# A nanobody against the Weaselvirus tail terminator

The surface this nanobody covers is a set of strands and their neighboring loops on the Weaselvirus tail terminator. It offers a mixture of hydrophobic, polar and acidic side chains, along with exposed backbone.

Target sequence: MGLLSTARQDIKETLEQNGIKAVGYNEDNILAPVAIIVPDEMYILPPANKQKMNQLNVGISVLVVASRGLKDKHADELDDLIEKVVLLLDEFMDIDYVTGPGKVSIKSQDHLGAVIHVQYQIKIGGSN

Starting nanobody: EVQLVESGGGLVQAGGSLRLSCVASGITSSSYEQAWYRQPPGNERDWVATIIYDVTIYADSVKGRFTVSRDNAKNTLYLQMNSLEPEDTATYYCWDYFNRIWGQGTLVTVSS

The two are predicted to dock like this:
Amino acid sequence: MGLLSTARQDIKETLEQNGIKAVGYNEDNILAPVAIIVPDEMYILPPANKQKMNQLNVGISVLVVASRGLKDKHADELDDLIEKVVLLLDEFMDIDYVTGPGKVSIKSQDHLGAVIHVQYQIKIGGSN
Amino acid sequence: EVQLVESGGGLVQAGGSLRLSCVASGITSSSYEQAWYRQPPGNERDWVATIIYDVTIYADSVKGRFTVSRDNAKNTLYLQMNSLEPEDTATYYCWDYFNRIWGQGTLVTVSS
Repeated sequence: MGLLSTARQDIKETLEQNGIKAVGYNEDNILAPVAIIVPDEMYILPPANKQKMNQLNVGISVLVVASRGLKDKHADELDDLIEKVVLLLDEFMDIDYVTGPGKVSIKSQDHLGAVIHVQYQIKIGGSN
Repeated sequence: EVQLVESGGGLVQAGGSLRLSCVASGITSSSYEQAWYRQPPGNERDWVATIIYDVTIYADSVKGRFTVSRDNAKNTLYLQMNSLEPEDTATYYCWDYFNRIWGQGTLVTVSS
């Protein structure tokens, strides 16, 4: 019950406990550098392992955004942010793939960003 | 069942423009994350651009030349490609993250 909400909260808490600002998409004043946890990640992917049909994979996208600007220092900042987020989330979620780095526009200002796709596995029907 | 169908590819001279479309069918709710990829002849499929809600992210190789947009009323994802170069020659695919599906692709050939 509320498995997607719990997973997003676990990501947010983990990142914040390690000095990474984490917010939901709907916030009006998003200030980079930041990790944006995509709201409404309510879809459930088919199980990755065909032999284990008693589990569901929940996909969550985390958009990491460096400080405003497109210079080398912002690219370095983004690389560090990606590495830190991936290493932190890999401890309790599966890293699916990373898209980017690329140019992101937030409120008409240019940033460098990337999308970190993670999976969270849920066992179905464990009433023992 | 969700299906993606790309269109708008063709032959264009360097410096020209094309607009690709990806029409989704069978989507009952908004798919929030969609992307364009391209596969140059004889090469791996490369990421081009992603849209998540109203946020867009572009690969460095296409920044300033390509624009992704989406019309949710038509369930259509677009890729506006300007200032095309021969290196943009590829089969272009749309990707829907939620449904984990690819379209069939549409071929873009840019002649020098």

Residues are numbered sequentially along each chain, not by an antibody scheme, and belong to the binder unless labelled as the target's. Each mutant is built on the best design so far and compared with it. All structures and changes in binding described here are computed, not measured.

## 1. Val55Leu + Trp95Ile + Phe98Asn

By the model, this mutant is much less likely to bind than the starting design, which stays in place. Originally, Val55 in CDR2 rests against target Tyr25, while in CDR3 Trp95 hydrogen-bonds to target Tyr97 and Phe98 lies against target Tyr43. The mutant has no reliable docking position, so its contacts are unknown. Isoleucine cannot donate tryptophan's hydrogen bond, which may contribute.

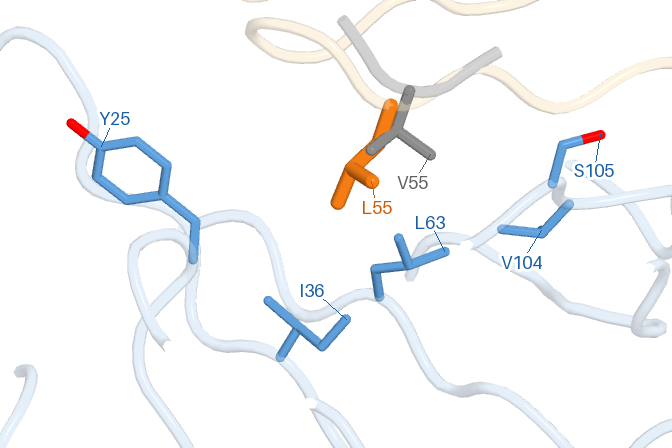
Val55Leu near target Tyr25, Ile36 and Leu63, with the old side chain gray, the new one orange and target residues blue. In every panel, a dashed line is a polar contact in that particular model; the text goes by what most predictions agree on, which may be fewer bonds.

## 2. Ile57Val + Trp95Phe + Tyr97Trp

Predicted binding is again far less likely, and the mutant is dropped. Ile57 in CDR2 had touched target Gly102 and Val104, and the binder's Tyr97 in CDR3 had leaned on target Tyr97 and His117. No trustworthy complex emerges. Phenylalanine keeps position 95 aromatic but lacks the indole NH, one possible cause among several.

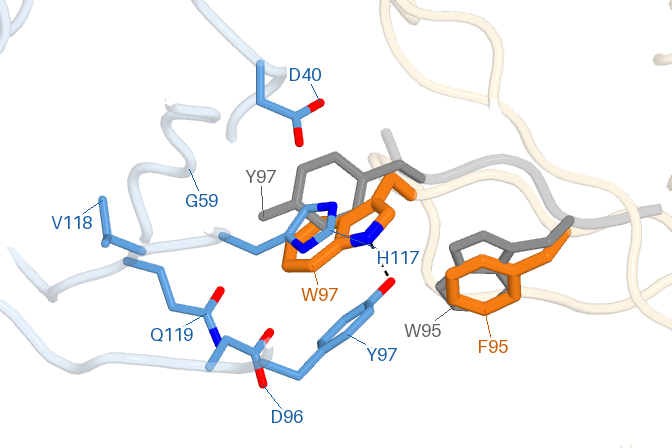
Tyr97Trp and Trp95Phe near target Asp96, Tyr97 and His117.

## 3. Glu33Trp + Tyr97Asp + Arg100Lys

The model finds this combination much less likely to bind, so the starting design remains. Glu33 in CDR1 had hydrogen-bonded to target Ser61 and His117, and Arg100 in CDR3 had formed a salt bridge with target Asp96. The mutant cannot be placed with confidence. Lysine preserves the positive charge, so swapping a carboxylate for a bulky ring at 33 and adding an acid at 97 seem likelier causes.

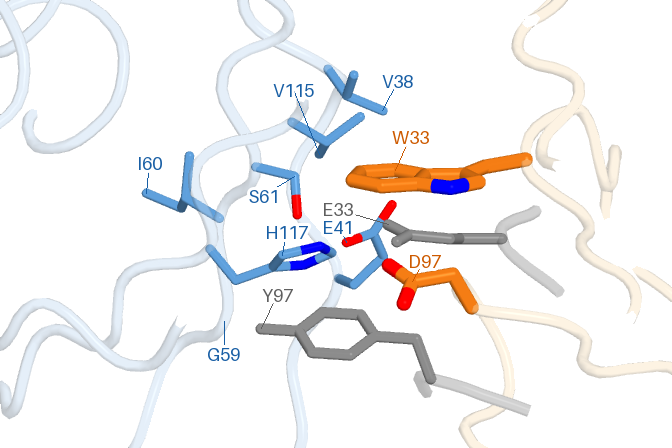
Glu33Trp and Tyr97Asp near target Glu41, Ser61 and His117.

## 4. Phe98Lys

This mutant is more likely to bind, by the model, and becomes the best design so far. Where phenylalanine met target Tyr43, lysine lies against target Glu41. The backbones of Tyr32 and Glu33 gain hydrogen bonds to that glutamate, although Tyr53 loses its bond to the target Pro39 backbone. A positive side chain plausibly suits this acidic loop, even without a salt bridge.

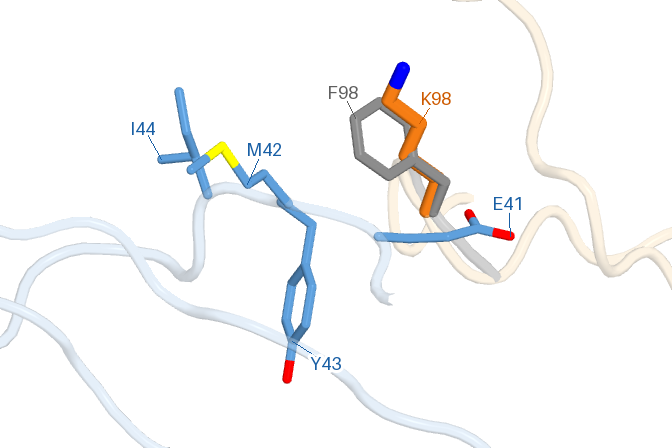
Phe98Lys near target Glu41 and Tyr43.

## 5. Tyr32Leu

Leucine here makes binding less likely in the model and is not kept. Tyr32 in CDR1 had packed against target Pro39 and Glu41, with a backbone hydrogen bond to the latter. Leucine only grazes target Val38, Pro39 and Asp40, and Asp54 loses its hydrogen bond to target Tyr25. In this setting, the smaller side chain seems to fill the space poorly.

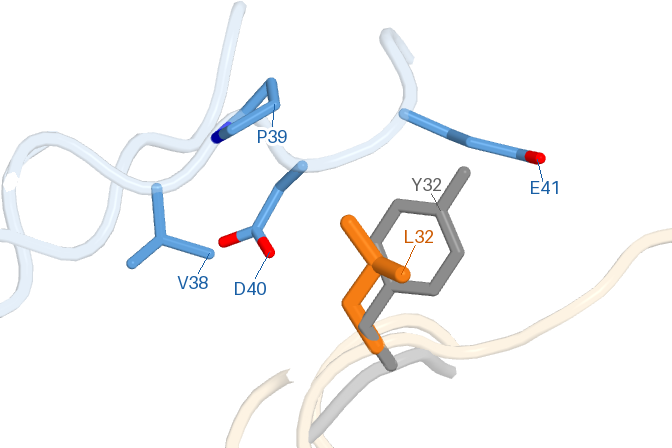
Tyr32Leu near target Val38, Pro39, Asp40 and Glu41.

## 6. Gln34Met

The model rates this mutant less likely to bind, and it is discarded. Neither glutamine nor methionine at this CDR1 position makes lasting contact with the target, so the contacts do not explain the result.

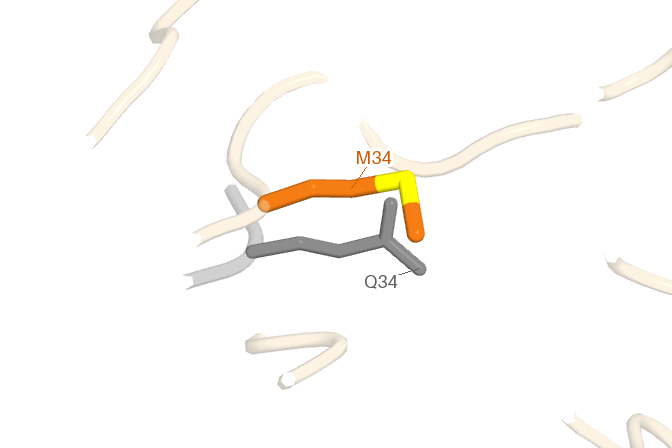
Gln34Met, with no target residue close enough to draw.

## 7. Asp54Arg

Binding becomes less likely, by the model, so the Phe98Lys design stands. Asp54 in CDR2 had accepted a hydrogen bond from target Tyr25, whereas arginine finds no stable partner here. Ile52 also loses touch with target Val115, and Tyr53 with target Val38, suggesting that the loop sits less snugly.

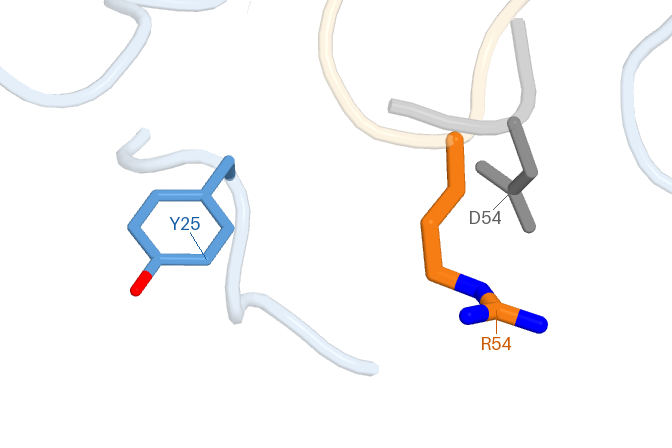
Asp54Arg near target Tyr25.

## 8. Thr28Glu + Tyr32Leu + Asp54Arg

Together these are predicted to be less likely to bind, and none is carried forward. Position 28 in CDR1 stays clear of the target before and after. Leu32 now reaches target Val38 and Asp40, but Arg54 is still unpaired. Tyr53 comes away from target Val38 and Pro39, and Lys98 from target Glu41, losses that probably outweigh the new packing.

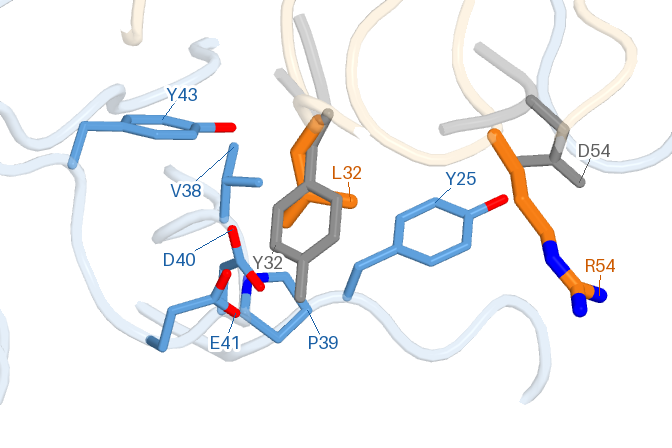
Tyr32Leu and Asp54Arg near target Tyr25, Val38 and Asp40.

## 9. Asp54Arg + Val55Phe + Tyr97Asn

The model judges this mutant more likely to bind, making it the best design so far. Arg54 trades the aspartate's bond to target Tyr25 for one to the target Glu27 backbone. Position 55 also leaves target Tyr25, and its new ring settles on target Ile36, Leu63 and Ile106. Asn97 replaces aromatic packing with hydrogen bonds to target Asp40 and Tyr97. CDR1 shifts too, releasing target Glu41 as Tyr32 meets target Tyr25 and Val38.

Covering a hydrophobic patch with phenylalanine is an attractive explanation, but no mutant isolates it. Arginine was unfavorable alone, so its value apparently depends on its neighbors.

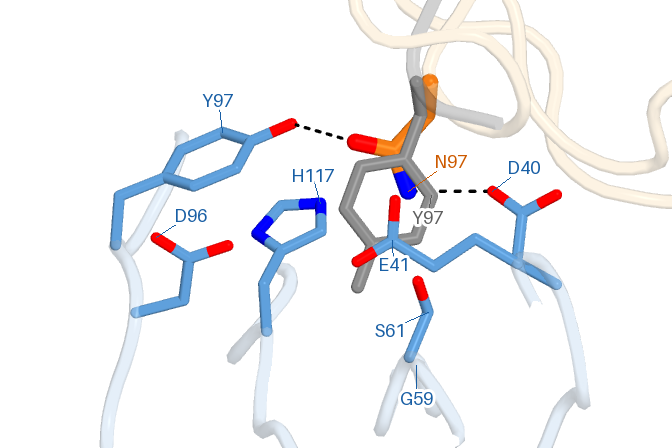
Tyr97Asn near target Asp40, Tyr97 and His117.

## 10. Tyr32Leu + Tyr53Ala + Asn99Tyr

This combination is more likely to bind in the model and takes over as the best design so far. Leu32 keeps tyrosine's packing on target Tyr25 and Val38, gives up target Pro39, and adds a backbone hydrogen bond to target Asp40. Ala53 in CDR2 still touches target Tyr25 but loses the bond to target Asn26. Position 99 in CDR3 has no steady contact either way.

Nearby, Ile52 regains target Val115 and Arg54 bonds to the target Tyr25 backbone. Trimming two tyrosines may let the rearranged loops settle closer, which could explain why a previously unfavorable leucine now fits.

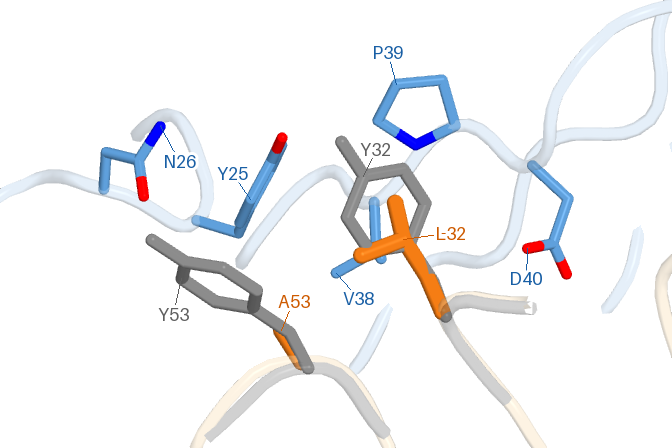
Tyr32Leu and Tyr53Ala near target Tyr25, Asn26, Val38 and Asp40.

## 11. Tyr99Ala

By the model, this mutant is about as likely to bind, and Tyr99 stays. Neither side chain engages the target steadily, though Ile52 picks up target Leu63. The ring appears dispensable, so the previous gain probably came from positions 32 and 53.

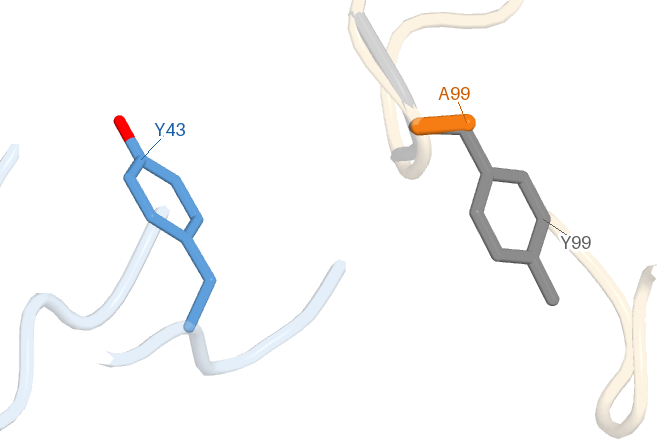
Tyr99Ala near target Tyr43.

## 12. Tyr58Lys

The predicted likelihood of binding hardly moves, and Tyr58 is retained. With either residue, this CDR2 position forms a backbone-to-backbone hydrogen bond with target Lys103. Such a bond needs no particular side chain, which probably explains the tolerance.

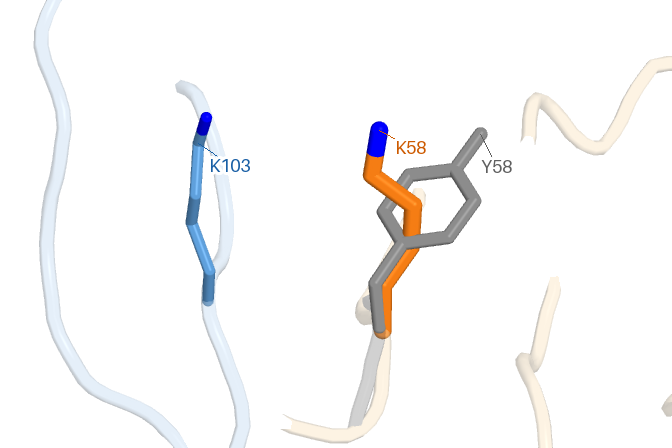
Tyr58Lys near target Lys103.

## 13. Glu33Met + Arg54Trp + Asn97Ile

This mutant is much less likely to bind, by the model, and is set aside. Glu33 had hydrogen-bonded to target Ser61 and His117, Arg54 to the backbone of target Tyr25 and Glu27, and Asn97 to target Tyr97. No dependable arrangement is found for the mutant. Making all these polar positions hydrophobic presumably removes too much hydrogen bonding.

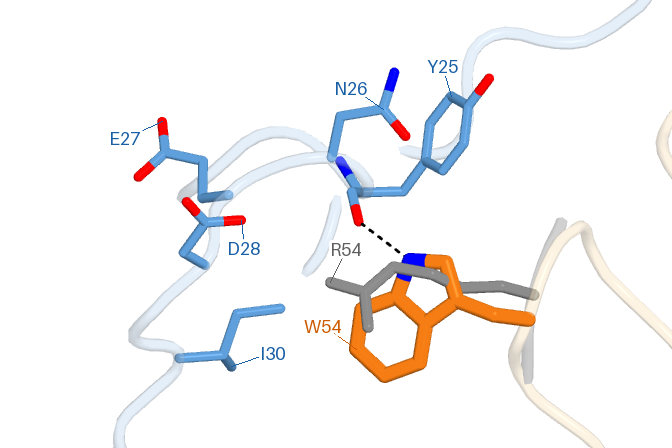
Arg54Trp near target Tyr25, Asn26 and Glu27.

## 14. Glu33Ile + Lys98His + Arg100Ile

The model makes binding far less likely here, and the substitutions are rejected. Ile33 lies against target Val38 and Asp40, abandoning target Ser61 and His117. His98 bonds to the backbone of target Asp40, the residue lysine had rested on. Ile100 touches target Glu41 in place of the salt bridge to target Asp96, and Trp95 loses its hydrogen bond. The new contacts seem a poor exchange for those polar pairings.

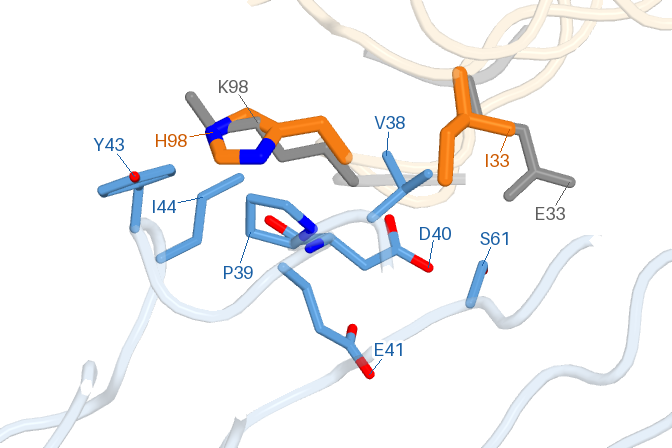
Glu33Ile and Lys98His near target Val38, Asp40 and Ser61.

## 15. Thr28Met + Ile57Met + Asn97Glu

This mutant is about equally likely to bind in the model, so nothing is adopted. Position 28 remains out of contact. Met57 loses target Leu63 but spreads onto target Thr99, Gly113 and Ala114. Glu97 keeps the hydrogen bond to target Tyr97 and adds packing, while bringing negative charge close to target Asp40 and Asp96. Extra contact and repulsion may cancel.

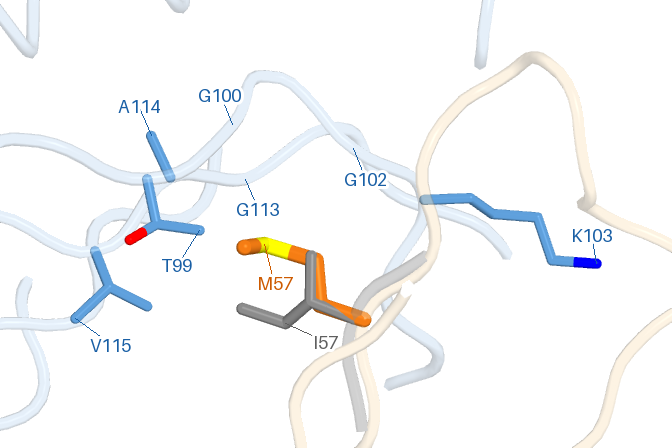
Ile57Met near target Thr99, Gly102, Gly113 and Ala114.

## 16. Ile57Val + Tyr99Trp + Arg100Lys

The model sees binding as no more or less likely, and the best design so far stands. Val57 holds target Gly102 and Val104 but no longer reaches target Leu63. Trp99 finds no steady partner, and Lys100 preserves the salt bridge to target Asp96. Their tolerance here suggests that Ile57Val and Arg100Lys were not the main problems in mutants 2 and 3.

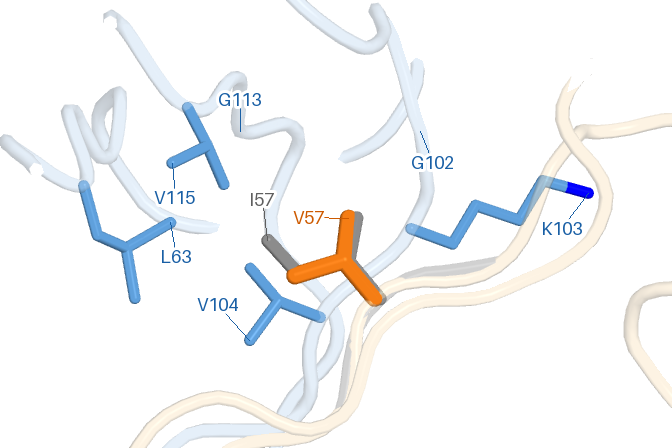
Ile57Val near target Leu63, Gly102 and Val104.

## 17. Ser31Asn + Leu32Tyr + Lys98Arg

These substitutions leave the nanobody less likely to bind, by the model, and are not kept. In CDR1, Ser31 had only brushed target Asp40, whereas asparagine meets target Tyr25. Arg98 moves from target Asp40 to a salt bridge with target Glu41. However, Tyr32 shifts toward target Pro39, losing leucine's packing on target Tyr25 and Val38 and its backbone bond, while Ile52 leaves target Val115. The added salt bridge apparently cannot offset the altered fit.

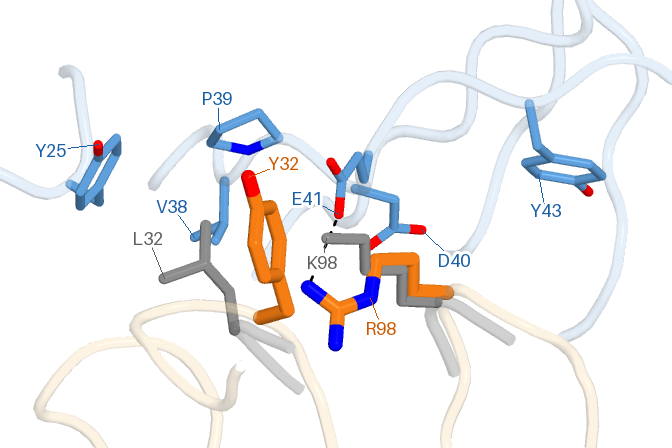
Lys98Arg and Leu32Tyr near target Pro39, Asp40 and Glu41.

## 18. Leu32Thr + Glu33Leu + Tyr99Trp

Modelled binding becomes much less likely, and the mutant is discarded. Thr32 retains only target Val38. Leu33 still touches target His117 but cannot hydrogen-bond to it or to target Ser61. Trp99 again makes no steady contact and was tolerated earlier, so the CDR1 substitutions are the probable cause.

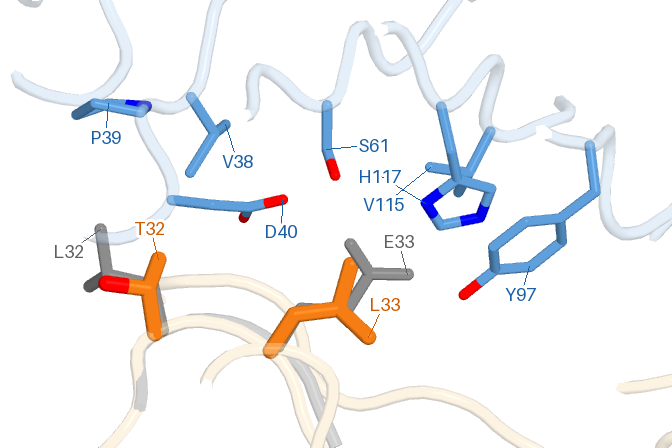
Glu33Leu and Leu32Thr near target Val38, Ser61 and His117.

## 19. Ala53Leu + Trp95Ile + Lys98Tyr

By the model, this mutant is far less likely to bind and is not adopted. Leu53 extends from target Tyr25 to target Val38, and Tyr98 covers target Asp40 and Glu41, though without lysine's charge. Ile95 loses tryptophan's hydrogen bond to target Tyr97 and finds nothing in its place. More packing seems not to compensate for the lost polar chemistry.

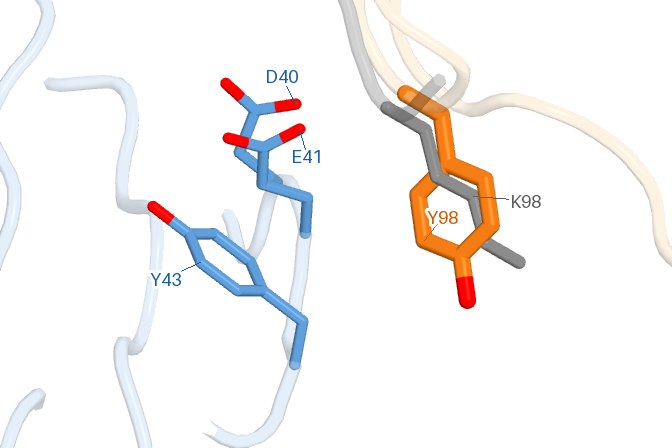
Lys98Tyr near target Asp40, Glu41 and Tyr43.

## The best design and what the target asks for

The best design overall is mutant 10, carrying Tyr32Leu + Tyr53Ala + Asp54Arg + Val55Phe + Tyr97Asn + Phe98Lys + Asn99Tyr. By the model, it is much more likely to bind than the starting design, and its interface is confidently predicted.

Final sequence: EVQLVESGGGLVQAGGSLRLSCVASGITSSSLEQAWYRQPPGNERDWVATIIARFTIYADSVKGRFTVSRDNAKNTLYLQMNSLEPEDTATYYCWDNKYRIWGQGTLVTVSS

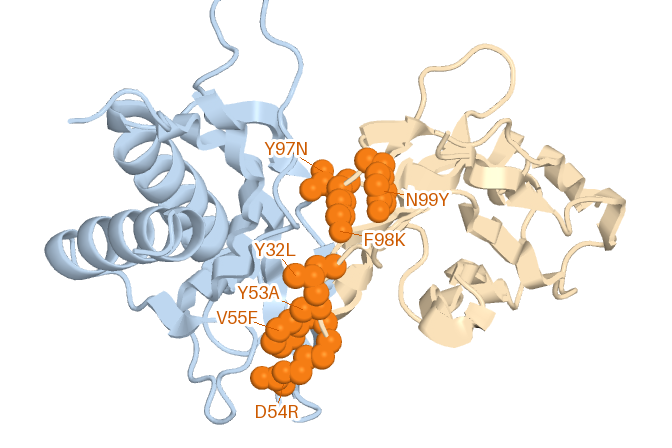
The whole final complex, with the target pale blue, the binder pale orange and side chains that differ from the start as orange spheres.

The predictions favor keeping Glu33 paired with target Ser61 and His117, and Trp95 with target Tyr97. Every large predicted loss involves replacing one of them, although always alongside other substitutions.

They also favor hydrophobic cover across the strands: Phe55 on target Ile36, Leu63 and Ile106, Ile52 on target Val38 and Val115, and an aliphatic residue at 57 on target Val104. Framework Trp47 covers the loop around target Gly100. With this arrangement, Leu32 and a small Ala53 fit beside target Tyr25, and Arg54 reaches the neighboring backbone. Leu32 and Arg54 should not be assumed to help in other settings.

Along the acidic edge, the predictions favor Lys98 near target Asp40, arginine or lysine at 100 for target Asp96, and a hydrogen-bonding residue such as asparagine at 97. Positions 58 and 99 appear permissive. The main thing to avoid is trading the anchoring hydrogen bonds for hydrophobic bulk, even when the replacement touches more of the target.